# Mutating a nanobody against YtxJ

The starting design is a 112-residue nanobody (VHH), and modelling gives it no settled position on its target, the bacillithiol system redox-active protein YtxJ from Bacteroidota. Every structure and binding outcome here is computed, with nothing tested at the bench.

Target sequence, possibly a single domain: MNTTPLEKQDQLEEIKSAQGYSVIFKHNTTCPISKNRRANFEKNVELLPQGTAIYFLDLLSYREISDAIATSFDVKHESPQLLLIKDGACTFHQSLYDISAEDTAGAIRSN

Starting nanobody: EVQLVESGGGLVQAGGSLRLSCVASGITISTAYLAWYRQPPGNERDWVATIARGEIFYADSVKGRFTVSRDNAKNTLYLQMNSLEPEDTATYYCWDIGRDIWGQGTLVTVSS

Modelled complex:
């Protein structure tokens, strides 16, 4: 399963208009907690259905995109944070040590 | 509203010591996930130390010289910096990890 850096506002527009599920994972790439949560998520990414788009956002470099995410999906910003997007809306989100690929896969299947 | 305010920076000679403070309001410091970062002049912010779930982690460059502690009654996080070197010169920031909220920073200058 391929992952994409989220570095441009145009990518956020693609996520908003996508018909399938997209995962946005926001993190401070220099933080040991965020590194641990990303590694745990990536280790288990195959639990997600094929075709799920996965984006990683570096909060130190792309604060403006993170602000746009919070506004667009009406989800309070936290760090690290995972958001699941479907049909322009956030259907599921988790933060910090709660972030789980298993829970995210379950949220996709429950829809 | 969550606010973090750093203080205690200043000019110090190499080999000296400083203690930085980060006073928090709007959160309970004893349960927060917090970090110290520093930004050397003209460079990116570098991780210094993290305190989370009772554990404290340090960057290799400061290990053994810097110590994180907190005073829960004062809602304050401390960074004790010993054996300071010119390369420790930076603006030091306190960061609330989960809320992604930064203080405004305090400048530390270490002269040779």
């Amino acid at each position: 399963m391929n992952t994409t850096p989220l570095e441009k506002q145009d990518q956020l527009e693609e996520i908003k208009s996508a018909q399938g599920y997209s995962v946005i994972f926001k993190h401070n790439t220099t933080c040991p907690i965020s590194k641990n949560r990303r590694a745990n998520f990536e280790k288990n990414v195959e639990l997600l259905p094929q075709g799920t788009a996965i984006y990683f956002l570096d909060l130190l470099s792309y604060r403006e995109i993170s602000d746009a995410i919070a506004t667009s999906f009406d989800v309070k910003h936290e760090s690290p944070q995972l958001l699941l997007i479907k049909d322009g809306a956030c259907t599921f989100h988790q933060s910090l040590y709660d972030i789980s690929a298993e829970d995210t896969a379950g949220a996709i299947r429950s829809n | 509203e969550v606010q973090l305010v750093e203080s205690g920076g200043g000019l110090v000679q190499a080999g000296g010591s400083l203690r930085l403070s980060c006073v928090a309001s709007g959160i309970t410091i004893s349960t927060a996930y917090l970090a110290w970062y520093r930004q050397p002049p003209g460079n990116e912010r570098d991780w210094v130390a993290t305190i989370a779930r009772g554990e404290i982690f340090y960057a290799d460059s400061v290990k053994g010289r810097f110590t994180v502690s907190r005073d829960n009654a004062k809602n304050t996080l401390y960074l004790q910096m010993n054996s300071l070197e010119p390369e420790d010169t930076a603006t030091y920031y306190c960061w609330d990890i989960g809320r992604d909220i930064w203080g405004q920073g305090t400048l530390v200058t270490v002269s040779s």

Residues are numbered sequentially along each chain, not by an antibody scheme. Each trial mutates the current lead, the best design so far, and is compared with it.

## Trial 1: R53Q

The binder's Arg53, in CDR2, becomes a neutral glutamine. Until the nanobody has a dependable pose, none of its residues can be assigned contacts. Predicted affinity decreases, and the placement stays too uncertain to show why.

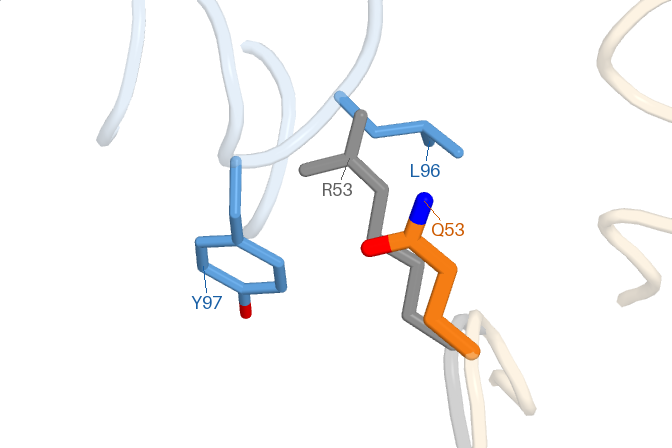
R53Q near target Leu96 and Tyr97, with the old binder overlaid on the new pose (old side chain gray, new orange, target blue). In every panel, a dashed line is a polar contact in that particular model; only those that persist from model to model count as bonds in the text.

## Trial 2: Y33K and R53A

The binder's CDR1 Tyr33 becomes lysine, and its Arg53 shrinks to alanine. The pair is expected to hurt. No clear pose emerges, and the two effects cannot be separated.

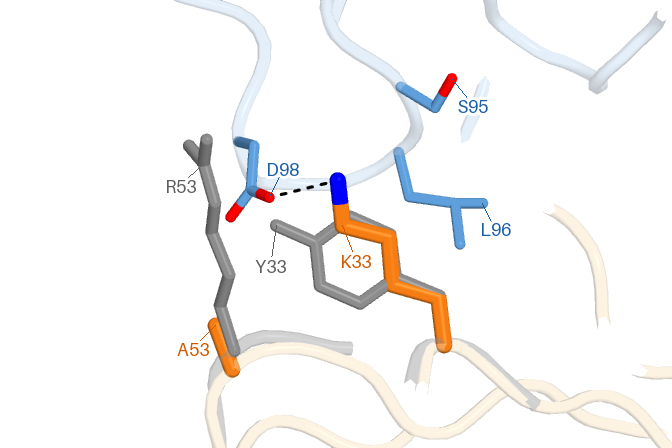
Y33K and R53A near target Ser95, Leu96 and Asp98, with the old binder overlaid on the new pose.

## Trial 3: D100Q

Glutamine replaces the binder's Asp100, removing a negative charge from CDR3. Predicted affinity falls, with no reliable interface to explain it.

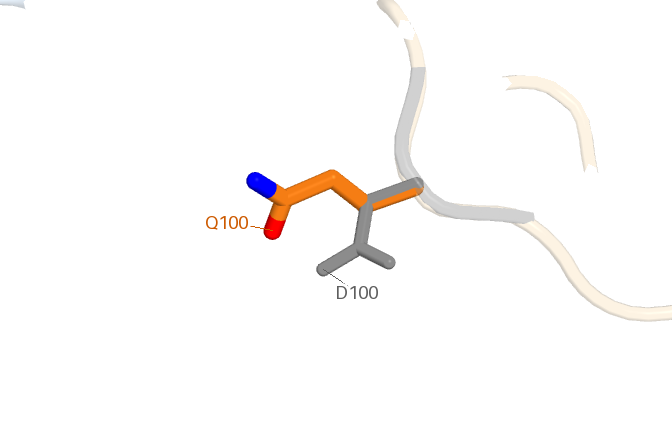
D100Q, with the old binder overlaid on the new pose and no target residue near enough to draw.

## Trial 4: G98Y and D100Y

Tyrosines replace the binder's Gly98 and Asp100, adding two large rings to CDR3. Together they are expected to hurt, and the nanobody's position remains unresolved.

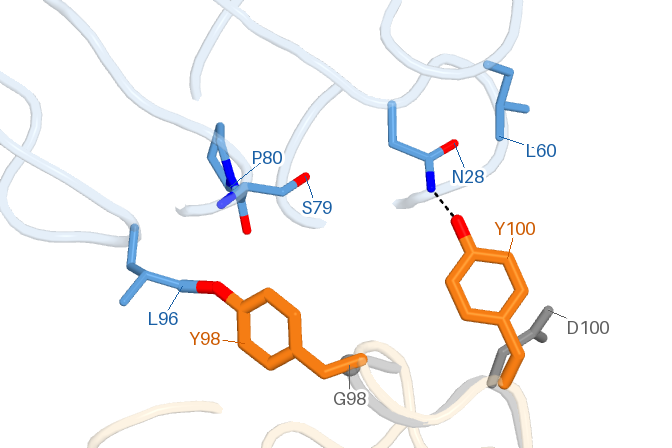
G98Y and D100Y near target Asn28, Leu60, Ser79, Pro80 and Leu96, with the old binder overlaid on the new pose.

## Trial 5: I97F

The binder's Ile97, also in CDR3, trades a branched side chain for an aromatic one. Predicted affinity decreases, and there are no trustworthy contacts to interpret.

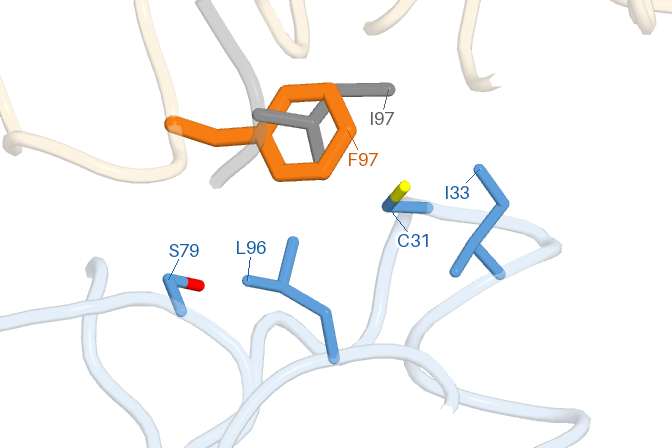
I97F beside target Cys31, Ile33, Ser79 and Leu96.

## Trial 6: T50V and I97F

I97F is now paired with valine at the binder's Thr50, which swaps a CDR2 hydroxyl for a methyl group. The combination is expected to hurt and yields no firm pose. The starting design remains the current lead.

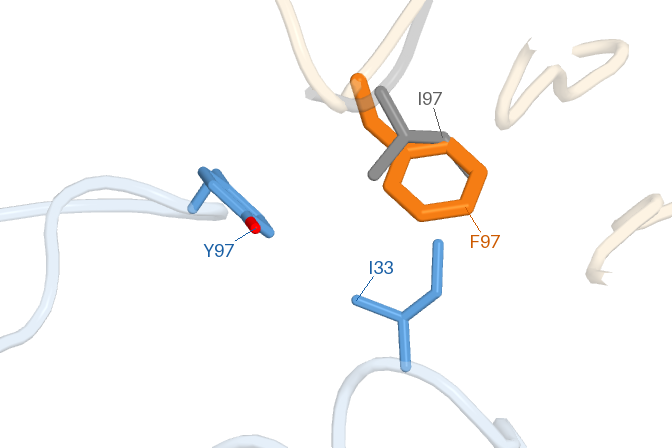
I97F near target Ile33 and Tyr97, with the old binder overlaid on the new pose.

## Trial 7: G98L

The binder's Gly98, which has no side chain, becomes leucine. Predicted affinity increases sharply, and this variant becomes the current lead.

The nanobody now has a defined pose. Its Leu98 rests against target Glu78 and Leu96, and its backbone forms a hydrogen bond with the backbone of target Ser79. Leucine probably supplies a well-fitting nonpolar surface between these two target loops. Replacing glycine may also make CDR3 less floppy.

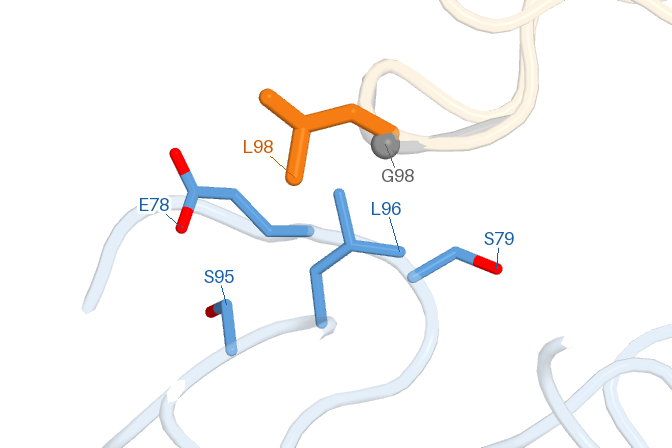
G98L among target Glu78, Ser79, Ser95 and Leu96.

## Trial 8: R53Q and L98M

Glutamine replaces the binder's Arg53, which lies against target Tyr97. Methionine replaces its Leu98, the partner of target Glu78, Ser79 and Leu96. The pair is expected to hurt badly.

The defined pose disappears. Glutamine may cover the tyrosine ring less well, and flexible methionine may fit less snugly than leucine, but either mutation could be responsible.

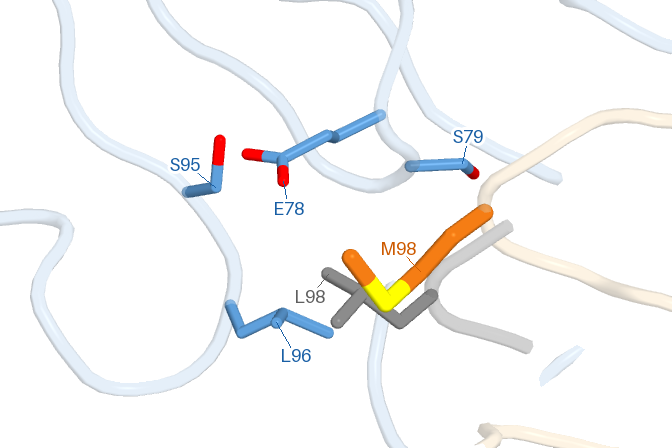
L98M among target Glu78, Ser79, Ser95 and Leu96.

## Trial 9: F57L and L98G

The binder's Phe57, a CDR2 residue with no lasting target contact, becomes leucine. Its Leu98 returns to glycine from a seat against target Glu78 and Leu96. Predicted affinity drops steeply.

The binder's Leu57 makes no regular contact either. Its Gly98 keeps the backbone hydrogen bond to target Ser79 but loses the packing. With trial 7, this suggests that the leucine side chain at 98 matters beyond that bond.

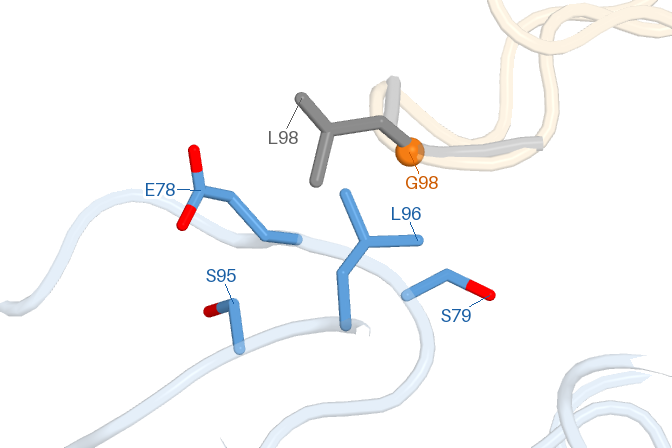
L98G among target Glu78, Ser79, Ser95 and Leu96.

## Trial 10: Y33R and D100H

The binder's Tyr33, which leans on target Leu96 and Tyr97, becomes arginine. Histidine replaces its Asp100, which forms a salt bridge with target Arg63, hydrogen-bonds to His77, and touches His77 and Ser79. Predicted affinity decreases greatly.

The model no longer places the nanobody reliably. One mutation puts a charge at a largely hydrophobic contact and the other removes half of an ion pair, so both are plausible causes.

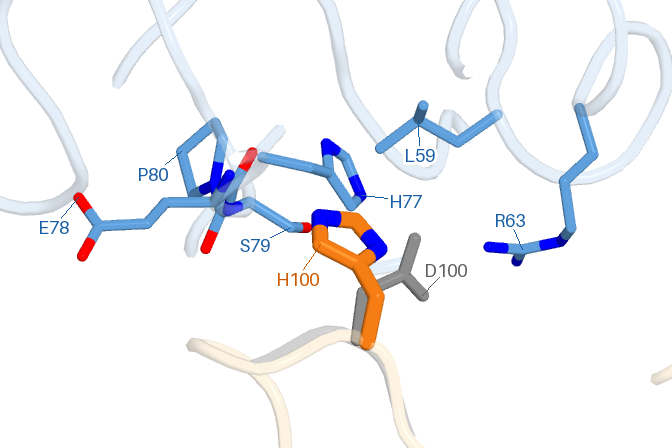
D100H near target Leu59, Arg63, His77, Glu78, Ser79 and Pro80, with the variant overlaid on the earlier pose.

## Trial 11: I29V and F57L

The binder's Ile29 in CDR1 becomes valine, and its Phe57 becomes leucine. Neither original residue consistently touches the target. The pair is expected to help, and both mutations join Leu98 in the current lead.

The new side chains also lack steady contacts, so the interface does not explain the gain. It does make F57L a less likely culprit in trial 9.

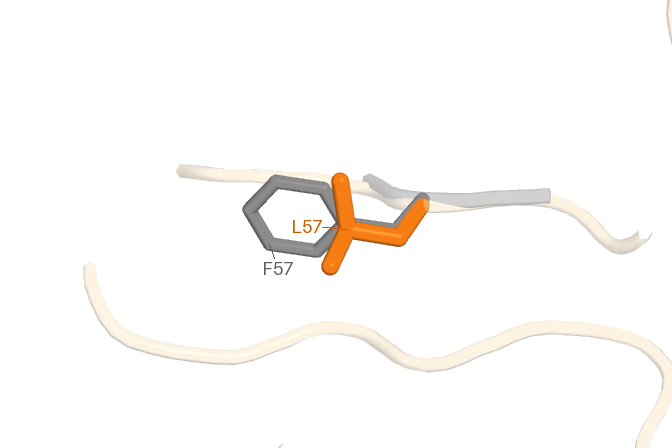
F57L, with no target residue near enough to draw.

## Trial 12: Y33L

Leucine takes the place of the binder's Tyr33, against target Leu96 and Tyr97. This single mutation is expected to hurt severely.

The pose becomes uncertain. Since leucine is hydrophobic too, the site probably needs something more particular to tyrosine, such as its reach or flat ring. That fits the poorer predictions with lysine and arginine here, although both came with other mutations.

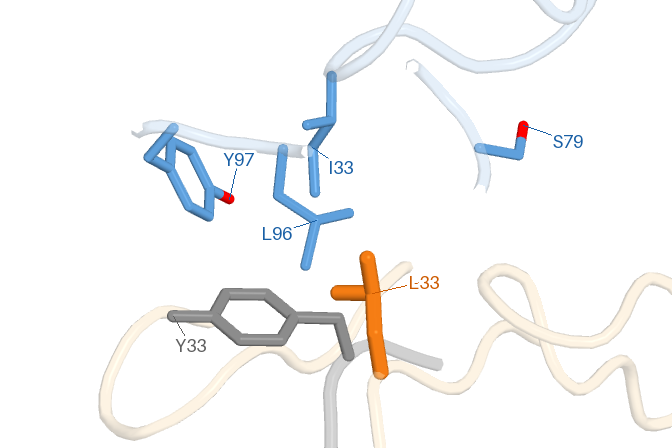
Y33L near target Ile33, Ser79, Leu96 and Tyr97.

## Trial 13: R53V and D100E

Valine replaces the binder's Arg53, next to target Tyr97. Its Asp100, which engages target Arg63, His77 and Ser79, lengthens to glutamate. Predicted affinity falls a long way.

Locally, little changes. The binder's Val53 still meets target Tyr97, and its Glu100 keeps the salt bridge, the hydrogen bond and the Ser79 contact, though it stops packing against His77.

Elsewhere, the binder's Tyr33 and Ala52 gain contact with target Ile33. However, its Tyr37 loses a hydrogen bond to target Asn28, its Trp95 leaves that same residue, and its Ile97 loses a backbone hydrogen bond to target Ser79. One or both mutations may shift the whole nanobody, which is why even a conservative swap calls for checking the entire interface.

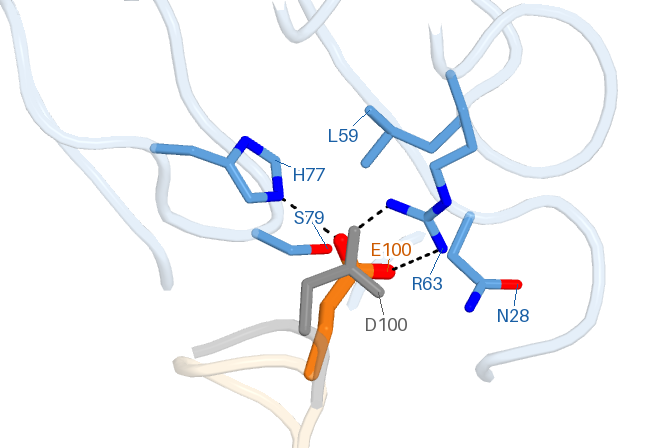
D100E near target Asn28, Leu59, Arg63, His77 and Ser79.

## Trial 14: I97F

Phenylalanine is tried again at the binder's Ile97, which now touches target Cys31 and hydrogen-bonds through its backbone to target Ser79. Predicted affinity decreases sharply.

No dependable pose remains. The ring may be too bulky for the space beside target Cys31, a reading consistent with trials 5 and 6.

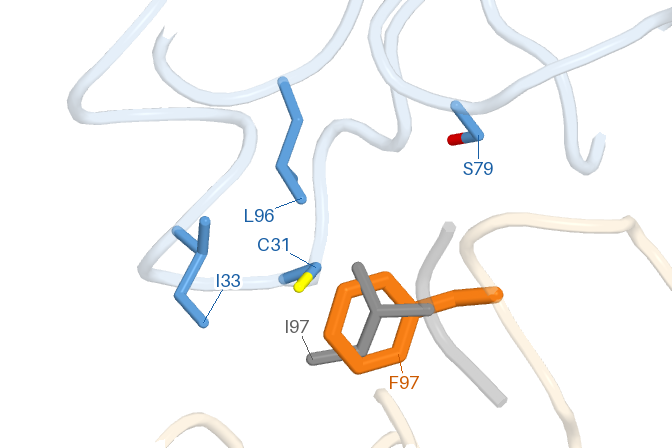
I97F beside target Cys31, Ile33, Ser79 and Leu96.

## Trial 15: T50L and A52D

In CDR2, the binder's Thr50, which touches target Ile33, becomes leucine. Its Ala52, which only grazes target Ile33 and Tyr97, becomes aspartate. Predicted affinity increases, and both mutations enter the current lead.

The binder's Leu50 reaches target Pro32 as well as Ile33, a nonpolar helical patch that suits it. Its Asp52 sits against target Ile33 and Tyr97 and hydrogen-bonds to the latter. These gains apparently outweigh the loss of the backbone hydrogen bond from binder Ile97 to target Ser79, though neither mutation can be credited alone.

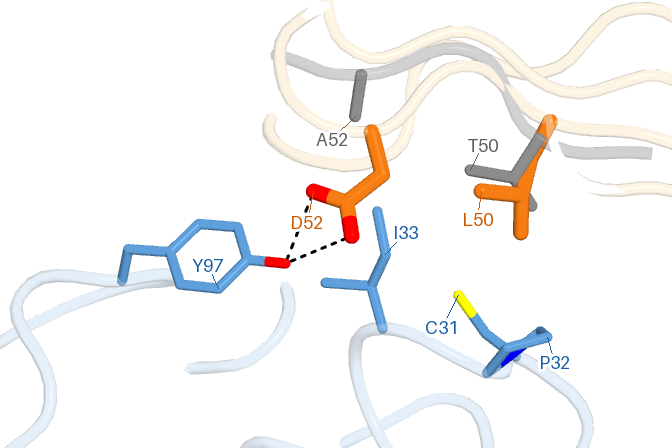
T50L and A52D beside target Cys31, Pro32, Ile33 and Tyr97.

## Trial 16: D52W

The binder's Asp52, nestled against target Ile33 and Tyr97, becomes tryptophan. The mutation is expected to hurt.

The binder's Trp52 retains the contact with target Ile33 and a hydrogen bond to Tyr97, but no longer packs against that tyrosine. Its Ile97 also loses touch with target Cys31. The large ring may nudge the surfaces out of register.

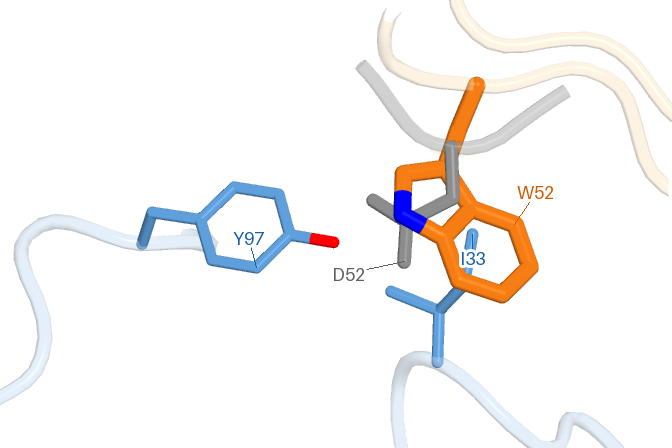
D52W beside target Ile33 and Tyr97.

## The resulting design

The best design overall comes from trial 15 and carries I29V, T50L, A52D, F57L and G98L. Its interface is modelled with confidence, and its predicted affinity is far above that of the start.

Final nanobody: EVQLVESGGGLVQAGGSLRLSCVASGITVSTAYLAWYRQPPGNERDWVALIDRGEILYADSVKGRFTVSRDNAKNTLYLQMNSLEPEDTATYYCWDILRDIWGQGTLVTVSS

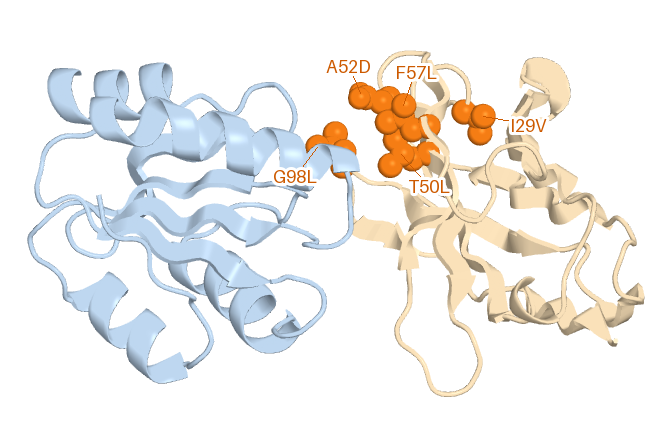
The whole final complex, with the target pale blue, the binder pale orange and side chains that differ from the start as orange spheres.

## What this target wants from a binder

In CDR3, the predictions favor leucine at 98, against target Glu78 and Leu96, with a backbone hydrogen bond to Ser79. They favor isoleucine at 97 beside target Cys31. At 100, aspartate offers a short acidic side chain to target Arg63 and His77, though its evidence comes from paired mutations or an uncertain pose.

In CDR1 and CDR2, they favor tyrosine at 33 over target Leu96 and Tyr97, and nonpolar leucine at 50 on target Pro32 and Ile33. A compact hydrogen-bonding aspartate at 52 and a long arginine at 53 both engage target Tyr97.

Three binder residues that were never mutated complete the modelled interface. Framework Tyr37 hydrogen-bonds to target Asn28 and Thr30, framework Trp47 covers target Pro32, and CDR3 Trp95 meets target Asn28 and Cys31.

The predictions argue against glycine at binder position 98, leucine at 33, phenylalanine at 97 and tryptophan at 52, and suggest caution in replacing the binder's Arg53 or Asp100. Across these sites, they favor side chains of the right shape over ones that are simply larger or more hydrophobic.